# Tuning an antibody Fv against a GntR-type HTH protein

The target is an HTH gntR-type domain-containing protein from Pelagibaculum spongiae, possibly just one domain of it: MYPLAYNIAKDFLERHIDDKPSIRFDQGPTEAEKFSCSERVYRRVITQLIDLKIVQKDGNEILVKDHDKLSRFIHSHEEK

The starting Fv, heavy and light: VH: EVQLQQSGTVLARPGASVKMSCEASGYTFKLHSFHWVKQRPGQGLEWIGAIYPGIGKASYIQKFKGKAKLTAVTSTTSVYMELSSLTNEDSAVYYCTLRLYIEDTSYWGQGTLVTVSA VL: EIVLTQSPVTLSVTPGDSVSLSCRASRDIGSNLHWFQQTSHESPRLLIKYASELVSGIPSRFSGSGSGTDFTLSINSVETEDFGMYFCQQSVSPKSTFGGGTKLEIK

Folding the sequences together gives this model.
Amino acid sequence: MYPLAYNIAKDFLERHIDDKPSIRFDQGPTEAEKFSCSERVYRRVITQLIDLKIVQKDGNEILVKDHDKLSRFIHSHEEK
Amino acid sequence: EVQLQQSGTVLARPGASVKMSCEASGYTFKLHSFHWVKQRPGQGLEWIGAIYPGIGKASYIQKFKGKAKLTAVTSTTSVYMELSSLTNEDSAVYYCTLRLYIEDTSYWGQGTLVTVSA
Amino acid sequence: EIVLTQSPVTLSVTPGDSVSLSCRASRDIGSNLHWFQQTSHESPRLLIKYASELVSGIPSRFSGSGSGTDFTLSINSVETEDFGMYFCQQSVSPKSTFGGGTKLEIK
């Protein structure tokens, strides 16, 4: 669970830095393949990130809601 | 105890370029970021940009695109900012900063004074 | 790019007065707003994080409130060491802009 959520969050971070803060939610199968997981597992992780207020759903897009919370989530999983 | 050490004062002519450095000690994150902030005498703080040394990406506010260039050395915690085509408007103190959003502290360098004069 | 507008630009007060400083964001930033103090020619220091969380070691006379687009820093009973500049900063965007600042000066 953690390695997948961390990797998905890191991908959002890289997109956000590049001024591309969203992905299309209707492309879940393609995104799930990128992370080597099922669409159902991928969507569960997205829901987790929404619940943490890191991303939000806007129509068919998933947007980074808060870059600071995203950074904090990633940093909390890094070793010193 | 994280410390940020910045390079020394720069005296420059209009039109020249200057490159300044910021080195962090006592801290390592793979995805940490360094931010650069400008402060002219008697003026407020202007955010310039940030660099993520672990992924080699930088982001700039529009005003500083083409003016500032951020670079990093991934094997050390050193980052650099180059300012080009200097004018009197570039005379300022430039801070580097590292913020740990989990901790109650923010880490700021001591600042680098840049003076542009004919 | 998110614009933060601080008001007033200058606030002249007598020690012991209580004051409020305003920061307005150009779009909803939730509670992702931080307050810094800069006294003398030193580097700024963090006072309040995430709109209302007082940083360890900062006197309790400082407090923060607000969310969305409207934020306030309050200082109850200003002391002589409090005079200086105050800045708000947002970090909801990777482009973590600052407000223009409010100067708190002795009347």

The site is mostly helical and spans two stretches of the target, K10 to D19 and K65 to E79, mixing charged residues, histidines and hydrophobic side chains. Numbering is sequential along each chain, not an antibody scheme. All structures and outcomes here are model predictions, not experimental results.

## 1. Heavy T28S + K57I

Our model estimates that heavy T28S + K57I sharply diminishes binding, leaving no reliable pose. Heavy K57 in CDR-H2 lies against target E14, I17 and D18 and forms a salt bridge with D18, which isoleucine cannot do. Heavy T28 has no steady contact, so the lysine is the likelier loss.

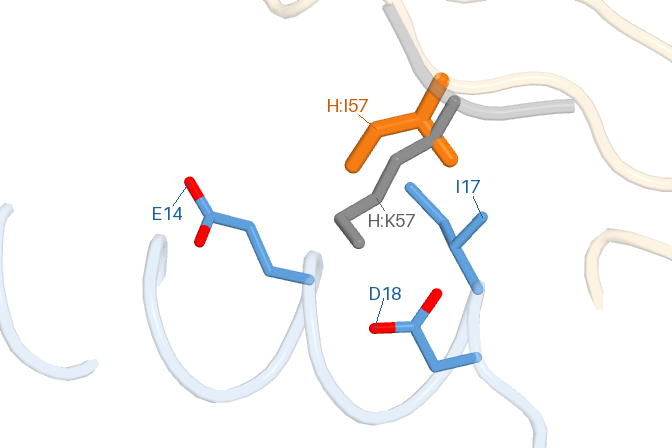
Heavy K57I laid onto the earlier pose, with the old side chain gray, the new one orange, and target E14, I17 and D18 blue. Dashes in these pictures mark polar contacts in a single prediction; the text goes by what most predictions agree on, which may be fewer bonds.

## 2. Heavy G26D + light P94K

Evaluated next, heavy G26D + light P94K is predicted to hurt binding badly, and no dependable pose emerges. Light P94 in CDR-L3 rests against target H16 and H67, where a long, charged lysine may fit poorly. Heavy G26 makes no steady contact, though replacing a glycine could strain CDR-H1.

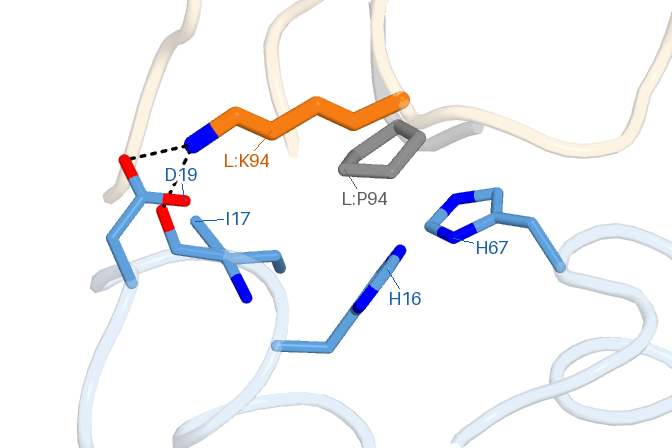
Light P94K with target H16, I17, D19 and H67.

## 3. Heavy Y52E + I102H

Note on heavy Y52E + I102H: predicted binding goes far down, and the model cannot place the Fv with confidence. Heavy Y52 covers target I17 and hydrogen-bonds to H67. Glutamate would remove that ring and put a charge beside a hydrophobic residue, a plausible cause given that heavy I102 has no steady contact here.

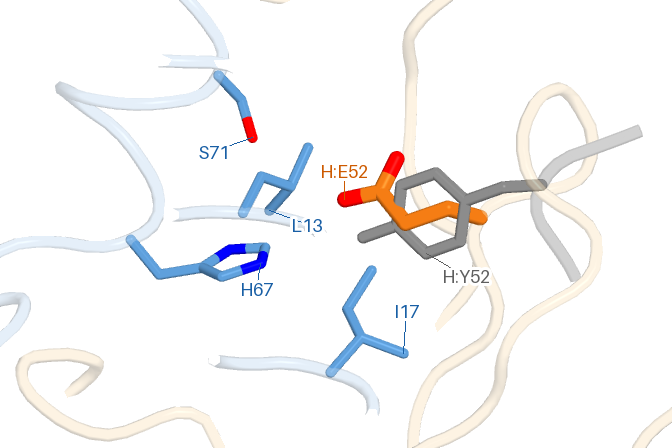
Heavy Y52E with target L13, I17, H67 and S71.

## 4. Heavy L31M + light V92N

The heavy L31M + light V92N variant should, by prediction, bind more tightly than the starting design, and it becomes the running best. Heavy L31 touches target L13 and I74; the flexible methionine keeps I74 and reaches E78, with backbone hydrogen bonding to H75 and E78. Light 92 goes from a glancing contact to a backbone-to-backbone hydrogen bond with target H67. Light Y50 and S91 also engage target R72 and D68, respectively. Either mutation could be responsible.

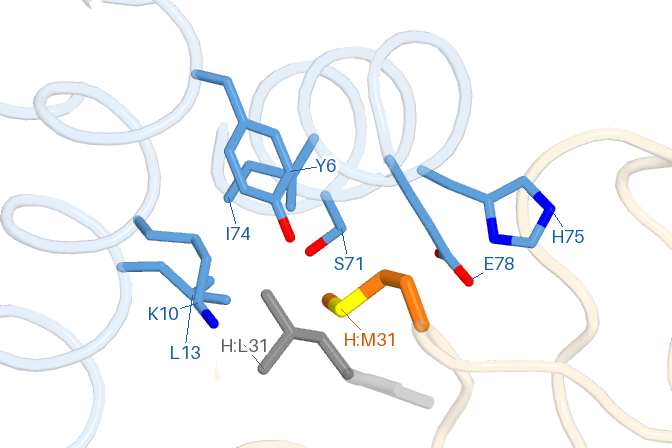
Heavy L31M with target residues including L13, I74, H75 and E78.

## 5. Heavy Y101E + light P94S

Engineered into the running best, heavy Y101E + light P94S greatly loosens predicted binding, and no trustworthy pose remains. Heavy Y101 in CDR-H3 lies along target S71, R72 and H75. Glutamate would give up that broad surface and may be repelled by nearby D68. Light P94's fit against target H16 and H67 is also at stake.

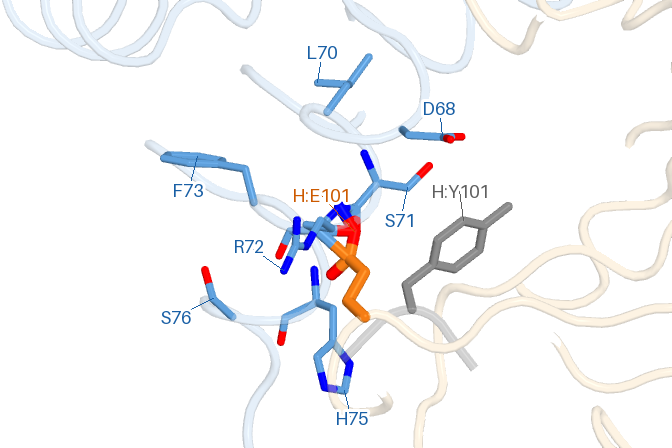
Heavy Y101E with target residues including D68, S71, R72 and H75.

## 6. Heavy H32D + I55L + D104G

Heavy H32D + I55L + D104G is expected to improve binding, and all three mutations carry forward. Heavy H32 has no steady contact, whereas aspartate, a good hydrogen-bond acceptor, bonds to target H75 through both side chain and backbone. Leucine at heavy 55 extends the contact from target E14 to K10 and L13. Heavy 104 stays out of contact, and heavy K30 loses a backbone bond to target E78. Positions 32 and 55 offer the most visible explanation.

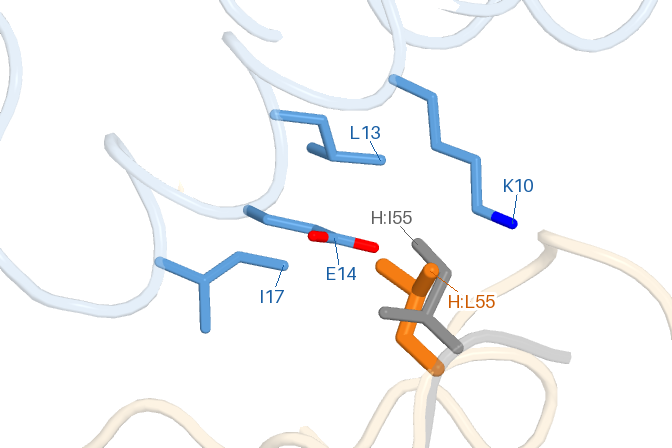
Heavy I55L with target K10, L13, E14 and I17.

## 7. Heavy R99F + light G30N

Our model estimates that heavy R99F + light G30N diminishes binding. Heavy R99 forms a salt bridge with target D68, while phenylalanine has no polar group to offer and makes no steady contact. Light Y50 and S91 lose contacts with D68 too, and light N30 only brushes target K65 and D66. The thinner network around D68 probably explains the drop.

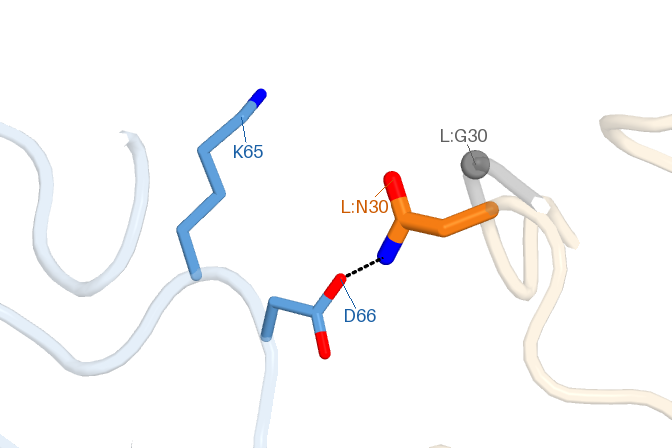
Light G30N with target K65 and D66.

## 8. Heavy Y52S + light S93K + P94V

On evaluation, heavy Y52S + light S93K + P94V hurts predicted binding. The small serine loses heavy Y52's contacts with target I17 and H67. Light V94 still sits against target H16 and H67, and light 93 remains marginal, but light K95 loses its salt bridge with target D19. As in mutant 3, the missing tyrosine is a reasonable suspect.

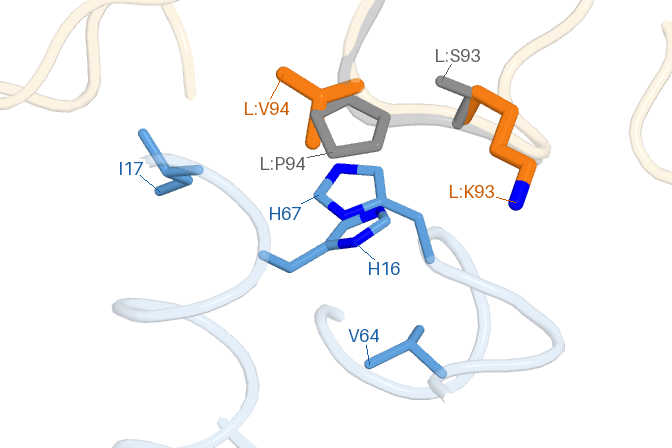
Light P94V and S93K with target H16, I17, V64 and H67.

## 9. Heavy R99Y + light S96F

Note on heavy R99Y + light S96F: predicted binding goes up, making this the running best. Tyrosine trades the salt bridge with target D68 for a hydrogen bond plus packing. Its hydroxyl, absent from the phenylalanine in mutant 7, may be what counts. Light F96 grazes target H67 and could also contribute, as heavy Y101 shifts from target R72 to H67 and light Y50 gains a hydrogen bond to R72.

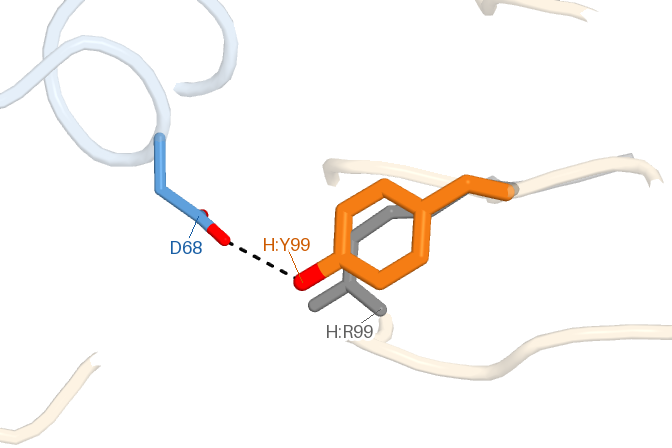
Heavy R99Y with target D68.

## 10. Heavy K30H + L55R

The heavy K30H + L55R variant is predicted to bind far less tightly than the running best. Heavy H30 gains contacts with target H75 and E78, and heavy R55 forms a salt bridge with E14 while losing K10. Elsewhere, heavy D32 loses a hydrogen bond to target H75, heavy Y52 its packing against H67, and heavy K65 its salt bridge with D19. The new contacts seem to come at the expense of established ones.

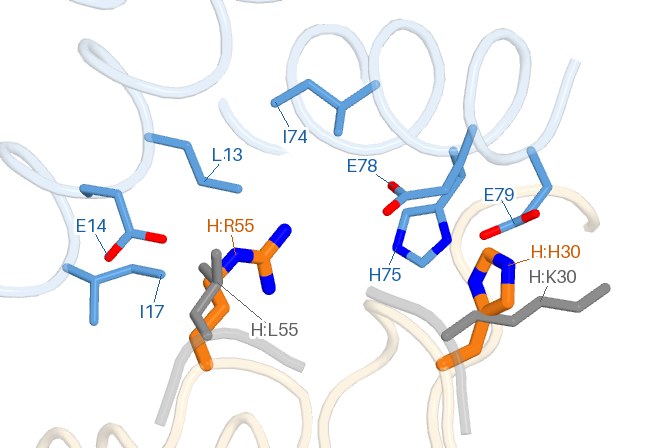
Heavy L55R and K30H with target residues including L13, E14, H75 and E78.

## 11. Heavy I102V + light Y50V

Introduced into the running best, heavy I102V + light Y50V severely loosens modelled binding. The shorter heavy V102 keeps target H75 but loses S76. Light Y50 in CDR-L2 hydrogen-bonds to target D68 and R72; valine holds neither, and light S91 also loses part of its grip on D68. That makes light 50 the likelier cause.

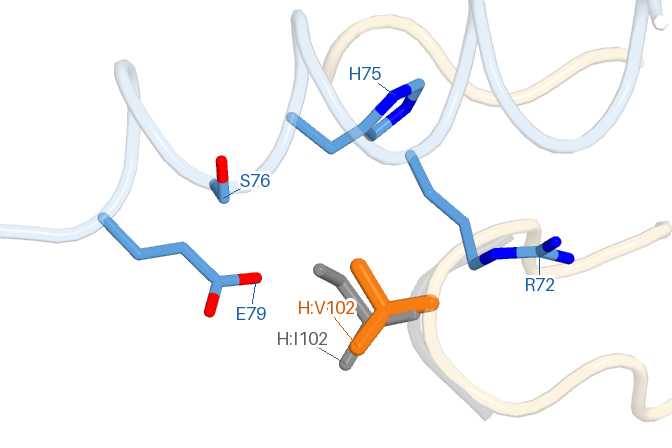
Heavy I102V with target R72, H75, S76 and E79.

## 12. Heavy L55Y + S59T + light S91A

Heavy L55Y + S59T + light S91A is expected to weaken binding considerably. Heavy Y55 touches the same target residues as leucine, and heavy 59 stays peripheral. Light S91 hydrogen-bonds to target D68 through backbone and side chain, whereas alanine, lacking the hydroxyl, only skims it. Heavy M31, D32 and K65 lose contacts as well, so the bulkier tyrosine may share the blame.

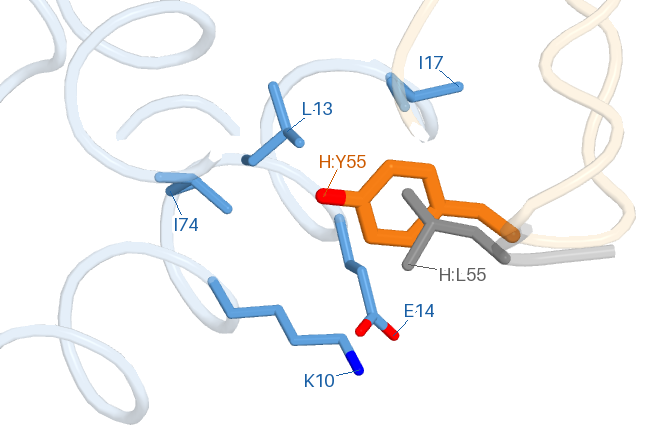
Heavy L55Y with target K10, L13, E14, I17 and I74.

## 13. Heavy D32H + Y101R

Our model estimates that heavy D32H + Y101R strongly diminishes binding. Restoring histidine at heavy 32 removes its contacts with target H75. Heavy R101 still touches target H67 and hydrogen-bonds to S71, but loses the tyrosine's bond to H67 and its packing against D68 and H75. Heavy M31 and L55 also slip off target K10. Both mutations plausibly cost something.

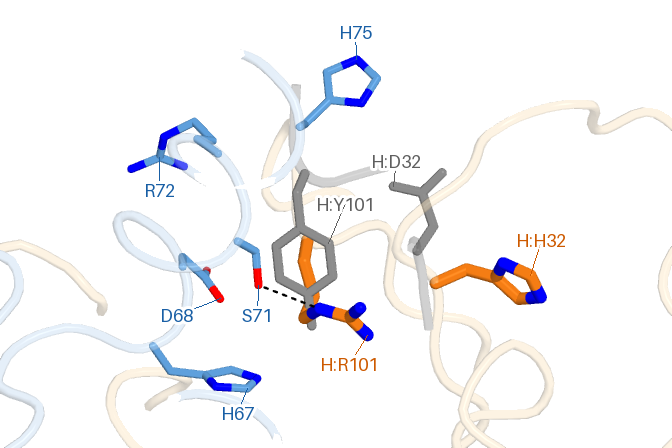
Heavy Y101R and D32H with target H67, D68, S71, R72 and H75.

## 14. Heavy Y99R + light L54S + P94S

When evaluated, heavy Y99R + light L54S + P94S is predicted to hurt binding. Arginine recovers the salt bridge with target D68, but heavy Y101 loses its packing there and its hydrogen bond to H67. Light S94 gains a backbone bond to target H16 while losing proline's packing against H16 and I17. Light 54 is out of contact. Since a pose survives with light S94, heavy Y101E looks the likelier problem in mutant 5.

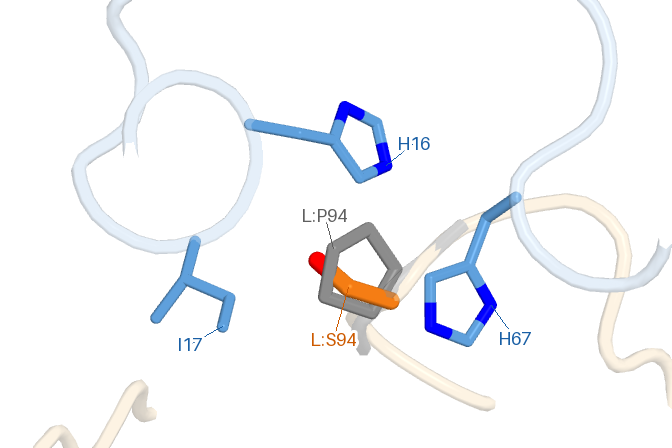
Light P94S with target H16, I17 and H67.

## 15. Heavy K57H + light Y50E

Note on heavy K57H + light Y50E: predicted binding falls steeply, and the Fv docks differently. Heavy 57 leaves target E14, I17 and D18 for K53, while light E50 forms salt bridges with target R40 and R44. Losing the lysine and placing an acid beside target D68 probably both disfavor the original pose.

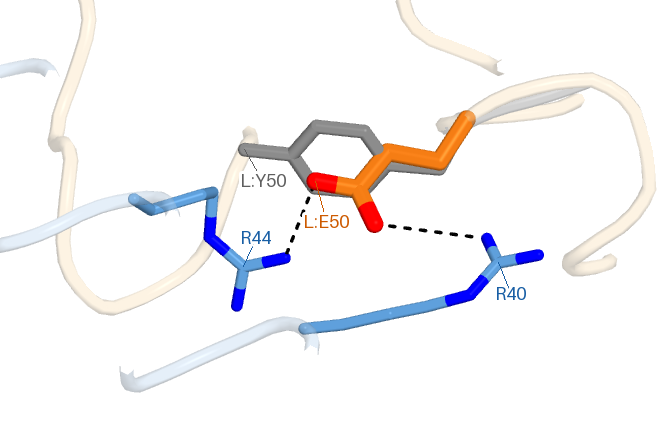
Light Y50E with target R40 and R44, the old binder laid onto the new pose.

## What this target wants from a binder

The overall best is mutant 9, carrying heavy L31M + H32D + I55L + R99Y + D104G and light V92N + S96F. Its modelled interface is confident, and it is predicted to bind far better than the start.

Final sequence: VH: EVQLQQSGTVLARPGASVKMSCEASGYTFKMDSFHWVKQRPGQGLEWIGAIYPGLGKASYIQKFKGKAKLTAVTSTTSVYMELSSLTNEDSAVYYCTLYLYIEGTSYWGQGTLVTVSA VL: EIVLTQSPVTLSVTPGDSVSLSCRASRDIGSNLHWFQQTSHESPRLLIKYASELVSGIPSRFSGSGSGTDFTLSINSVETEDFGMYFCQQSNSPKFTFGGGTKLEIK

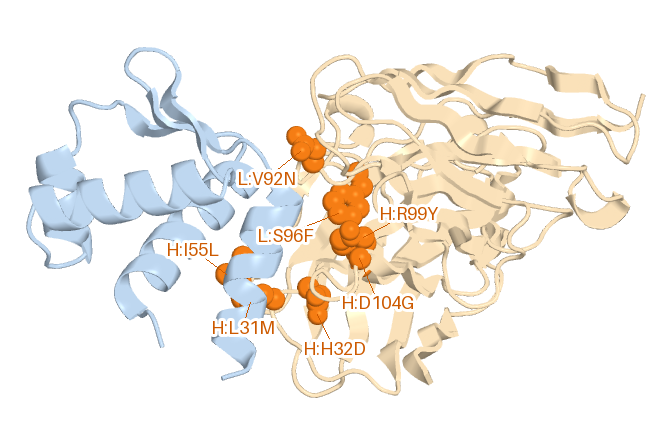
The final complex, target pale blue and binder pale orange, with side chains that differ from the start as orange spheres.

Every mutant combines changes, so individual preferences are inferences. Around target D68, the predictions favor hydroxyl-bearing side chains: heavy Y99, light Y50 and light S91. Around target H67 and I17, they favor heavy Y52 and Y101 for ring packing and hydrogen bonding, compact light P94, and light N92 for backbone pairing.

Toward the edges, they favor heavy D32 and I102 against target H75, and medium-sized hydrophobics, heavy M31 and L55, over target I74 and L13, respectively. Lysines suit the acidic rim, with heavy K57 at target D18, and heavy K65 and light K95 at D19.

The predictions argue against replacing interface tyrosines with charged or small residues, stripping hydroxyls near target D68, giving up heavy K57, or enlarging heavy 55. A new salt bridge is little help if the surrounding contacts loosen.